# Nanobody changes at the surface of NapD

The nanobody covers a patch of the chaperone NapD from Roseobacteraceae where the end of a helix leads through a short loop into a strand. The patch offers both nonpolar side chains and backbone groups available for hydrogen bonding.

Target sequence: MNICGCLIHIAPGQEAVARAAMETTPGVEIHAESEDGRFVIVVEDTEEKFASETIVALHKLPGMLSITLSFHHFEERADDPVRPIPQHPQTARGLTHDRI

Starting nanobody: EVQLVESGGGLVKPGGSLRLSCAASGFTVSSSSMAWFRQAPGKEREFVSKILTDGETLYADSVKGRFTISRDNAKNSLYLQMNSLRAEDTAVYYCARYVYSGYTMHLIWGQGTLVTVSS

This is the structural model for those sequences.
């Protein structure tokens, strides 16, 4: 499971649009916002998207001035809840295909 | 070696039109997301429009329906067609390119071109 910390700077007049977009984006959590349009966020993997895919989508925000990856933590799925006996080989595929 | 050179600014009356150009060198305009920003006297630089590498376009609400961003890959140029101009559109307009450097995505700016909308 990927956990990414990002520092985002949004142009004046676009902060509300950016905040609303981030608040409605799965895997994104806003931890701080400054008066000059800087946001500290955390982006995690979801069932549907890797954190990296979500970060790419955030690059598309209309007022984006900069985004800096401040940390990246990868944690093996071994600490996930106990899974049922596999009905699909997705667990092995997920570990090998999705971790490049 | 990367350069962005804006042109096409000038004085225009309200309701008029201007087309801004941004000549790029050192990269291909279609390989990056590109944007127009503007800075009015005494104000912070604000977003105007963005075009993504796949051609999707985005606009600030204040310019939607009046401004159109486009690019011409043969001329390696970015454009901003500005119609129905208003006094509040008076600003220095900047062409910008989104670039990645290490862990950061940020903007490289042109020198700007002045647009004055006045009676």
């Amino acid at each position: 499971m990927n956990i990414c910390g990002c520092l985002i700077h949004i142009a004046p007049g676009q902060e509300a649009v950016a905040r609303a977009a981030m608040e409605t984006t799965p895997g994104v959590e806003i931890h701080a916002e400054s008066e000059d349009g800087r946001f500290v966020i955390v982006v995690e993997d979801t069932e549907e998207k890797f954190a990296s895919e979500t970060i790419v989508a955030l690059h598309k925000l209309p007022g984006m001035l900069s985004i800096t990856l401040s940390f990246h933590h990868f944690e093996e799925r071994a600490d996930d809840p106990v899974r049922p006996i596999p009905q699909h080989p997705q667990t092995a595929r997920g570990l090998t295909h999705d971790r490049i | 070696e990367v350069q962005l050179v804006e042109s096409g600014g000038g004085l225009v009356k309200p309701g008029g039109s201007l087309r801004l150009s941004c000549a790029a060198s050192g990269f291909t305009v279609s390989s990056s997301s590109m944007a127009w920003f503007r800075q009015a006297p005494g104000k912070e630089r604000e977003f105007v429009s963005k075009i993504l590498t796949d051609g999707e376009t985005l606009y600030a609400d204040s310019v939607k329906g009046r401004f159109t961003i486009s690019r011409d890959n043969a001329k390696n140029s970015l454009y901003l067609q500005m119609n129905s101009l208003r006094a509040e559109d008076t600003a220095v307009y900047y062409c910008a390119r989104y670039v990645y450097s290490g862990y950061t995505m940020h903007l490289i700016w042109g020198q700007g071109t002045l647009v004055t909308v006045s009676s």

On the target, His59 and Lys60 end the helix, Leu61 through Met64 form the loop, and Leu65 through Leu69 form the strand. Numbering is sequential along each chain and follows no antibody scheme. All structures here are computed, so every effect on binding is a prediction rather than a measurement. Each round is compared with the incumbent, the best design so far.

1. Does changing leucine 52 to phenylalanine in CDR2 improve recognition of the target? Result: No, predicted recognition worsens greatly. Leu52 rests against the target's Lys60, whereas the variant cannot be placed on NapD with confidence. The larger ring may be hard to accommodate in this design, though there are no reliable contacts to confirm that. The starting design remains the incumbent.

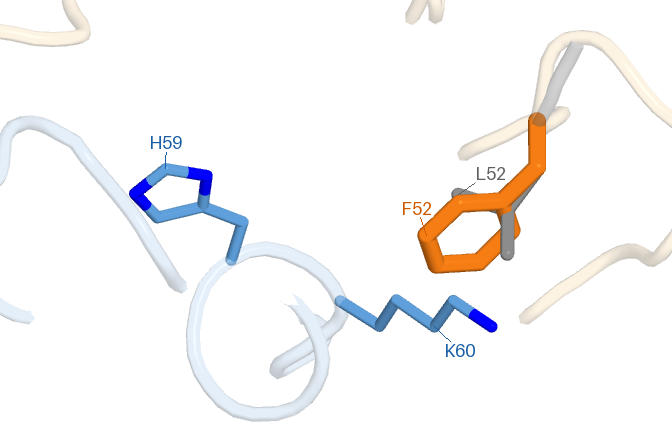
Leucine 52 (gray) to phenylalanine (orange), with the variant laid onto the earlier pose beside target His59 and Lys60 (blue). Throughout, dashed lines are the polar contacts of just the one model drawn; a bond that most other predictions lack is treated as absent in the text.

2. Is lysine 50 to leucine, also in CDR2, an upgrade over the incumbent? Result: No, it is a large predicted downgrade. Lys50 hydrogen-bonds to the backbone of target His59 and Leu61 and lies against Pro62. A leucine side chain cannot donate those bonds, which probably explains why the variant finds no convincing binding position.

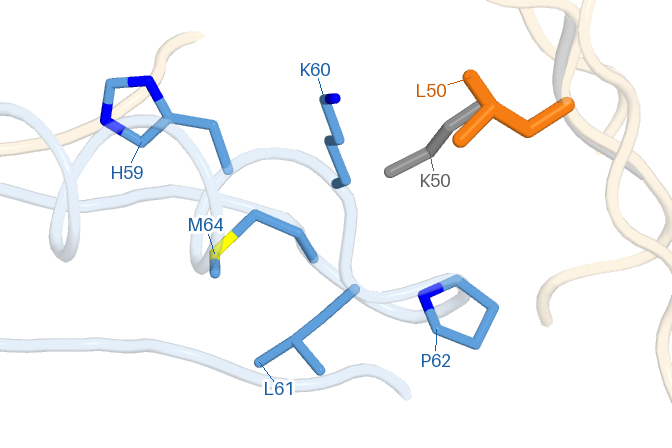
Lysine 50 to leucine, overlaid on the earlier pose with target His59, Lys60, Leu61, Pro62 and Met64.

3. True or false: changing leucine 58 to tyrosine in CDR2 makes the nanobody a weaker binder. Result: True, it is predicted to be weaker. Both side chains lie against target Pro62. Elsewhere, binder Lys50 gains a hydrogen bond to the target's Lys60 backbone, while binder Thr104 loses its bond to target Thr68. The ring finds no new partner, and its bulk may disturb the wider fit.

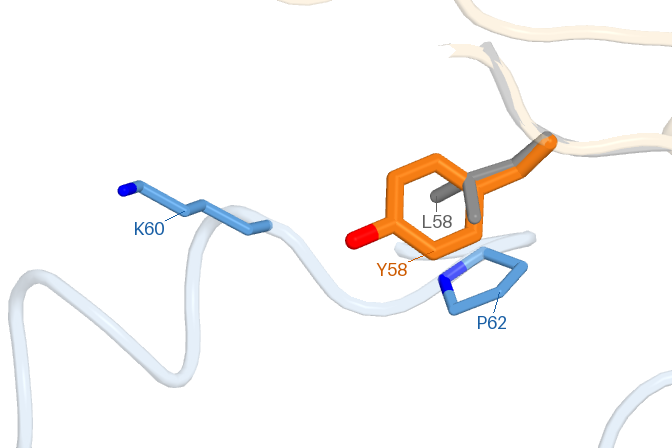
Leucine 58 to tyrosine near target Lys60 and Pro62, with the old binder laid onto the new pose.

4. Would tyrosine 98 to lysine in CDR3 help or hurt the interaction? Result: It is predicted to hurt badly. Tyr98 both presses against target Met64 and hydrogen-bonds to its backbone, and with lysine no dependable complex emerges. A flexible, charged chain seems a poor substitute for a ring beside this nonpolar residue.

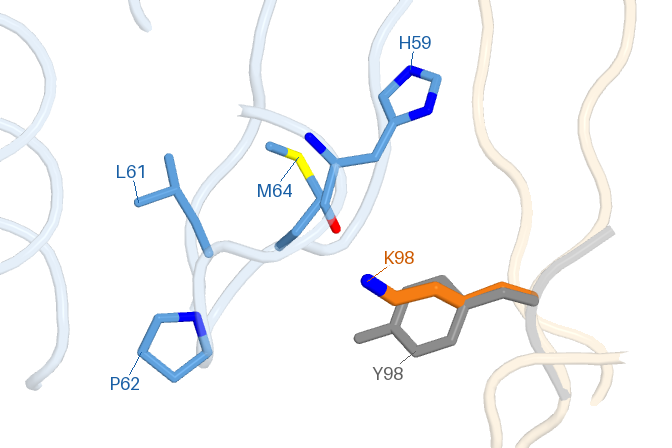
Tyrosine 98 to lysine, superimposed on the earlier pose with target His59, Leu61, Pro62 and Met64.

5. Would tyrosine 103 to phenylalanine in CDR3 strengthen the binder's grip? Result: No, predicted binding stays roughly where it was. Either residue leans on target Leu69 and forms a backbone-to-backbone hydrogen bond with it. Neither contact needs the tyrosine hydroxyl, so that group appears dispensable here. The incumbent keeps Tyr103.

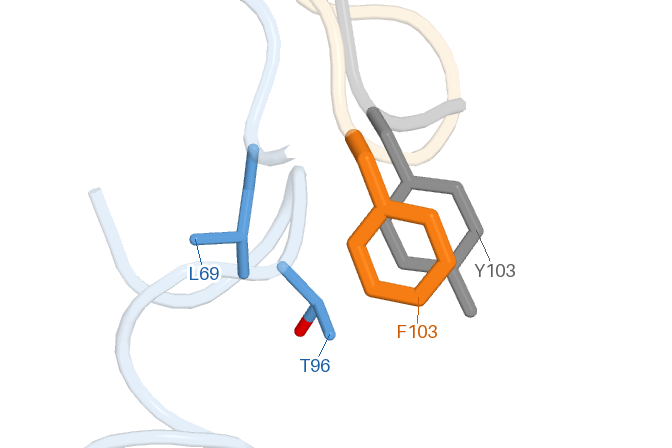
Tyrosine 103 to phenylalanine, with target Leu69 and Thr96.

6. Does methionine 105 to tyrosine in CDR3 confer improved recognition? Result: Yes, predicted recognition improves greatly. Met105 touches target His59, Met64 and Ile67, and its backbone pairs with that of Ile67. Tyrosine preserves the backbone bond and the packing against His59 and Met64, though not against Ile67. With no new partner, the contacts alone do not explain the gain; a rigid ring may fill the space better than a flexible chain. Tyr105 is carried forward.

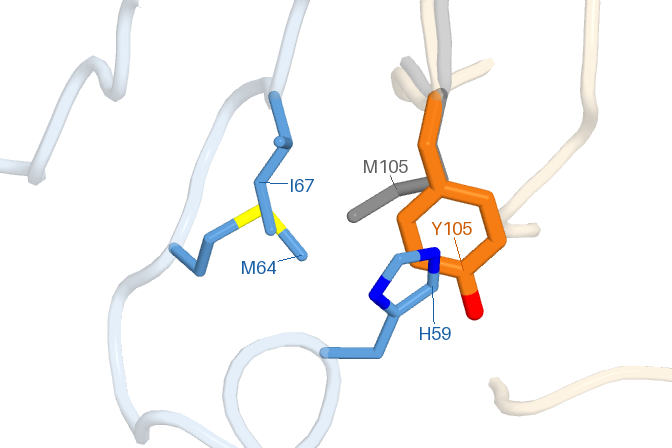
Methionine 105 to tyrosine, with target His59, Met64 and Ile67.

7. Is tyrosine 105 to tryptophan an upgrade over the new incumbent? Result: No, it is a predicted downgrade. Tryptophan retains the backbone bond to target Ile67 but rests on that residue instead of His59 and Met64. Target His59 swaps a hydrogen bond with binder Tyr100 for one with binder Ser33, and binder Thr104 adds packing against target Thr68. The double ring may be too large for the spot tyrosine occupies.

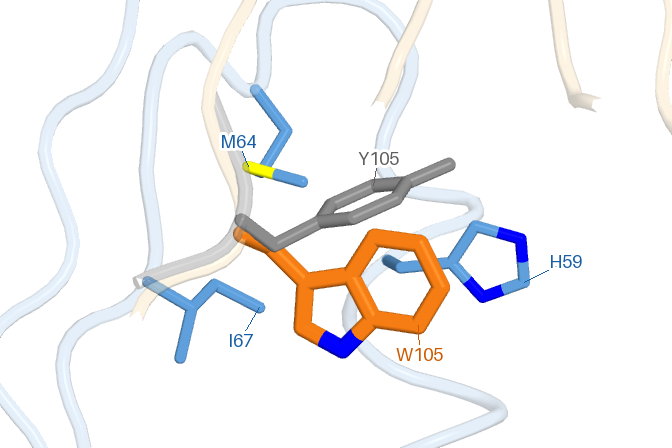
Tyrosine 105 to tryptophan, with target His59, Met64 and Ile67.

8. True or false: tyrosine 105 to asparagine weakens binding. Result: True, modelled binding becomes much weaker. Asparagine keeps the backbone pairing with target Ile67 and adds another bond to that backbone, but leaves His59 and Met64 for Ser66. Binder Tyr103 gives up its bond to target Leu69 and picks up target Ser52, Ile55 and His59. Binder Tyr100 and Thr104 also lose their hydrogen bonds. The added polar contact apparently cannot replace the ring's packing.

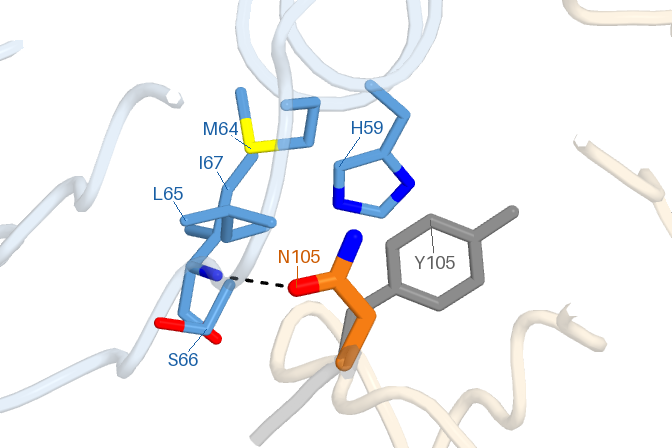
Tyrosine 105 to asparagine, with target His59, Met64, Leu65, Ser66 and Ile67.

9. Would leucine 58 to glutamate help or hurt the interaction? Result: It is expected to hurt considerably. Leucine's contact with target Pro62 gives way to a glancing touch on Lys60 and Pro62. Binder Glu56 gains a salt bridge to target Lys60, and binder Lys50 a bond to its backbone, but these do not compensate. Proline's nonpolar ring probably suits leucine better than a carboxylate.

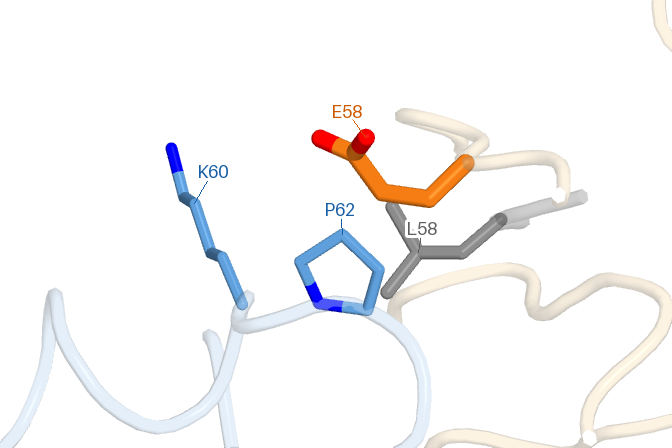
Leucine 58 to glutamate, with target Lys60 and Pro62.

10. Would leucine 52 to phenylalanine, now alongside Tyr105, strengthen the grip? Result: Yes, it strengthens predicted binding. Phenylalanine maintains the contact with target Lys60 and also reaches Ile100, the last residue of the target's tail. Binder Ser33 and Thr53 gain hydrogen bonds to the backbones of target Ile100 and Asp98, respectively. Binder Glu56 forms a salt bridge with target Lys60, while binder Lys50 loses its bond to target Leu61. Only position 105 distinguishes this variant from that of round 1, so the benefit appears to depend on Tyr105. Phe52 joins it in the incumbent.

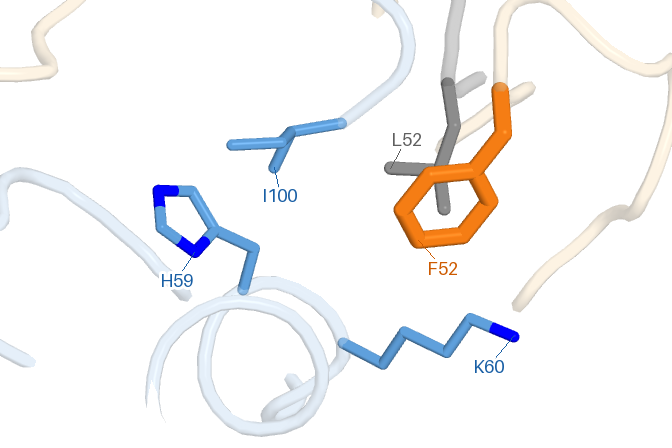
Leucine 52 to phenylalanine, with target His59, Lys60 and Ile100.

11. Does serine 31 to lysine in CDR1 improve recognition? Result: No, computed recognition worsens. Serine only grazes target Asp98. Lysine could in principle pair with that acid, yet it makes no lasting contact with the target. The contacts offer no clear reason for the decline.

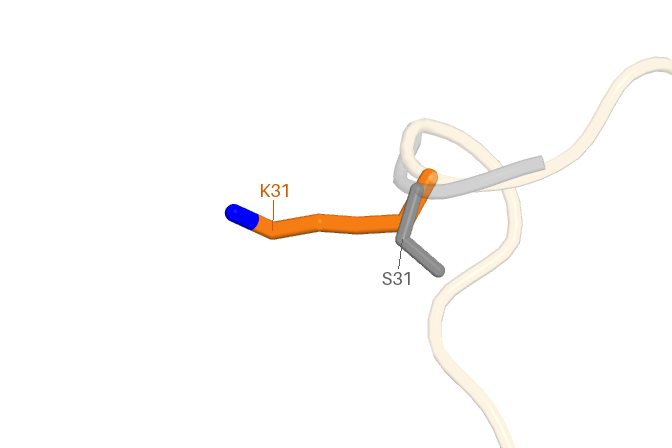
Serine 31 to lysine, with no target residue near enough to be drawn.

12. Is histidine 106 to glutamine in CDR3 an upgrade for binding? Result: No, the prediction is a steep downgrade. Both residues merely brush target Leu65 and Ser66, but binder Tyr100 loses its packing against target Ile100. Histidine may help shape CDR3 and so matter indirectly.

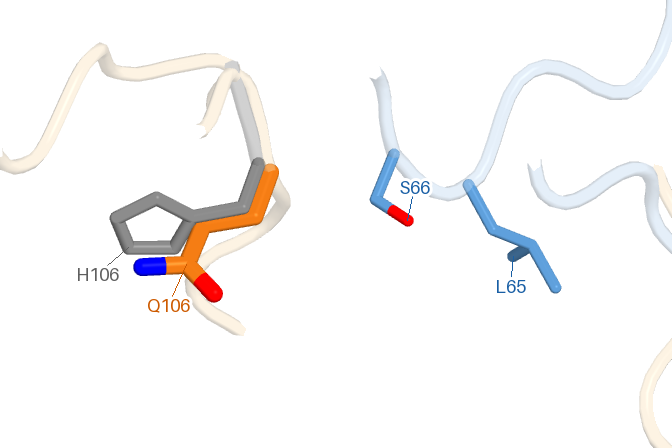
Histidine 106 to glutamine, with target Leu65 and Ser66.

13. True or false: phenylalanine 52 to aspartate makes a weaker binder. Result: True, predicted binding falls sharply. Where the ring lies against target Lys60 and Ile100, aspartate scarcely reaches Lys60 despite its opposite charge. The nanobody shifts, its Ser33 and Thr53 lose their bonds to the tail, and its Tyr100 comes away from target Ile100. Nonpolar bulk here seems to support that whole network.

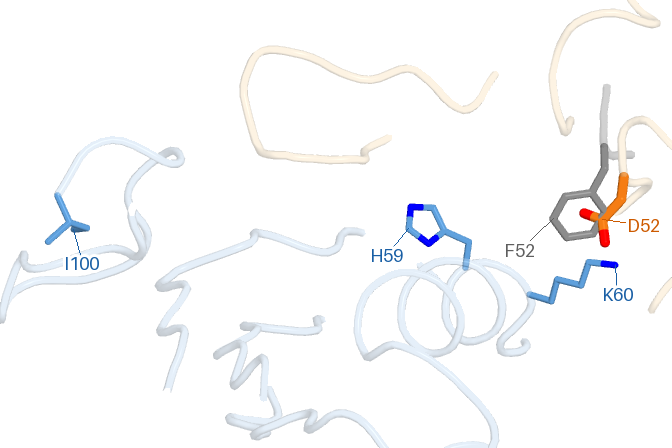
Phenylalanine 52 to aspartate, with target His59, Lys60 and Ile100.

14. Would tyrosine 98 to histidine help or hurt? Result: It hurts the modelled interaction. Histidine still touches target Met64 but bonds to the backbone of Leu65 instead. Binder Ser33 gains a backbone pairing with target Ile100 and binder Asp54 a salt bridge with target Lys60, while binder Lys50 loses its bond to target His59. The smaller ring seems to reproduce only part of tyrosine's fit.

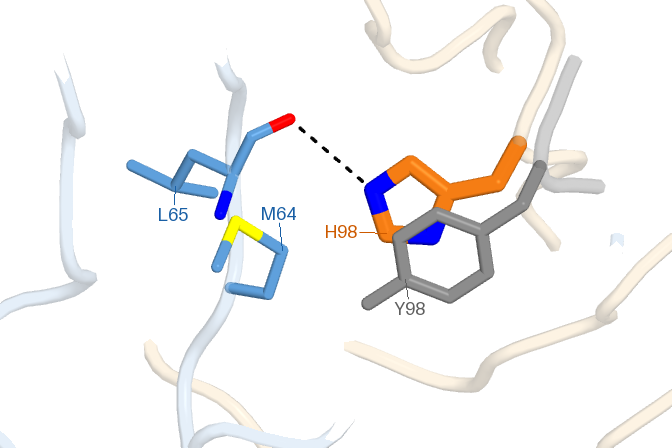
Tyrosine 98 to histidine, with target Met64 and Leu65.

15. Would tyrosine 100 to serine in CDR3 tighten the binder's grip? Result: No, the predicted grip is far weaker. Binder Tyr100 hydrogen-bonds to target His59 and nestles against His59, Leu95 and Ile100, linking helix and tail. The serine variant has no trustworthy placement. Serine retains a hydroxyl but presumably lacks the reach and surface to span those partners.

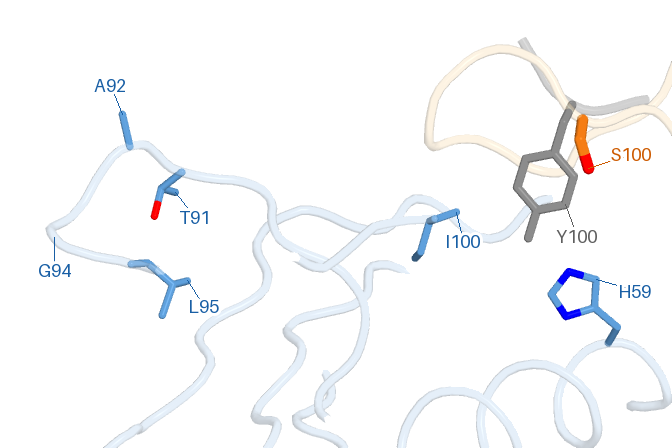
Tyrosine 100 to serine, with target residues including His59, Leu95 and Ile100.

16. Does serine 33 to valine in CDR1 confer improved recognition? Result: No, predicted recognition is much poorer. Serine hydrogen-bonds to the backbone of target Ile100, whereas valine has no hydroxyl and holds no stable contact. Binder Lys50 regains its bond to target Leu61, but binder Thr53 loses its bond to target Asp98. Binder Tyr100 and Tyr105 also lose packing against target Ile100 and Ile67, respectively. The small polar residue probably helps seat the tail.

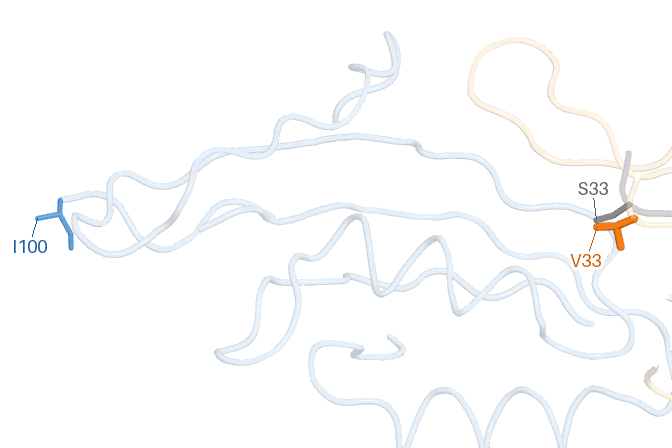
Serine 33 to valine, with target Ile100.

17. Is threonine 104 to tryptophan in CDR3 an upgrade over the incumbent? Result: No, it is a severe predicted downgrade. Thr104 hydrogen-bonds to target Thr68 and sits between two binder residues that pair with the target's strand. With tryptophan, the arrangement of the complex becomes uncertain. Its bulk may obstruct that pairing, besides removing threonine's hydroxyl.

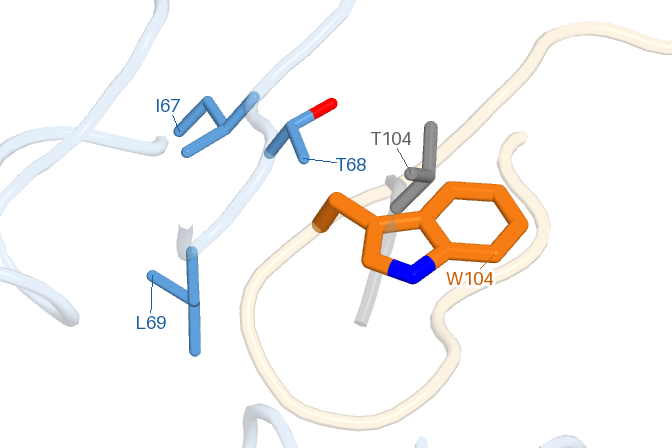
Threonine 104 to tryptophan, laid onto the earlier pose with target Ile67, Thr68 and Leu69.

The best design overall comes from round 10 and combines methionine 105 to tyrosine with leucine 52 to phenylalanine. It is predicted to bind far better than the starting nanobody, and its interface is modelled with confidence.

Final nanobody: EVQLVESGGGLVKPGGSLRLSCAASGFTVSSSSMAWFRQAPGKEREFVSKIFTDGETLYADSVKGRFTISRDNAKNSLYLQMNSLRAEDTAVYYCARYVYSGYTYHLIWGQGTLVTVSS

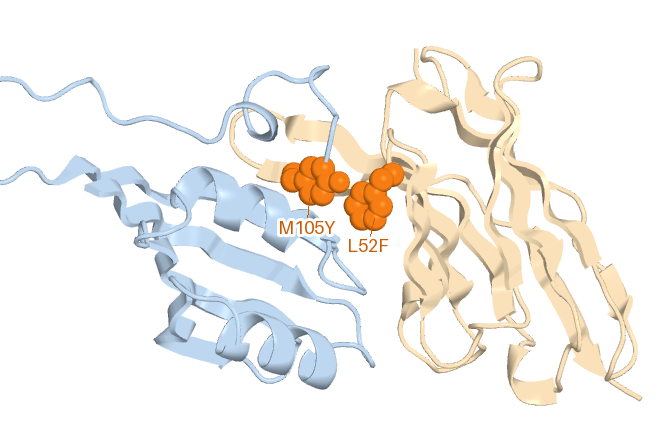
The whole final complex, with the target pale blue, the binder pale orange, and the changed side chains Phe52 and Tyr105 as orange spheres.

What does NapD want from a binder? The predictions favor a CDR3 that pairs backbone to backbone with target Ile67 and Leu69. Within it, they favor tyrosine at 105 against target His59 and Met64, tyrosines at 98 and 100 that combine packing with hydrogen bonds, and a small polar threonine at 104. Position 103 accepts tyrosine or phenylalanine, and His106 is worth keeping despite its slight contact.

In CDR2, the predictions favor lysine at 50 to bond to the target's backbone and leucine at 58 against target Pro62. Once Tyr105 is present, phenylalanine at 52 engages the target's tail together with binder Ser33 and Thr53. Binder Phe37, Leu107 and Trp109 cover target Leu65, although no round tests them. The predictions disfavor charged replacements at 31, 52, 58 and 98, nonpolar replacements at 33 and 50, small polar side chains at 100 and 105, tyrosine at 58, and tryptophan at 104 or 105.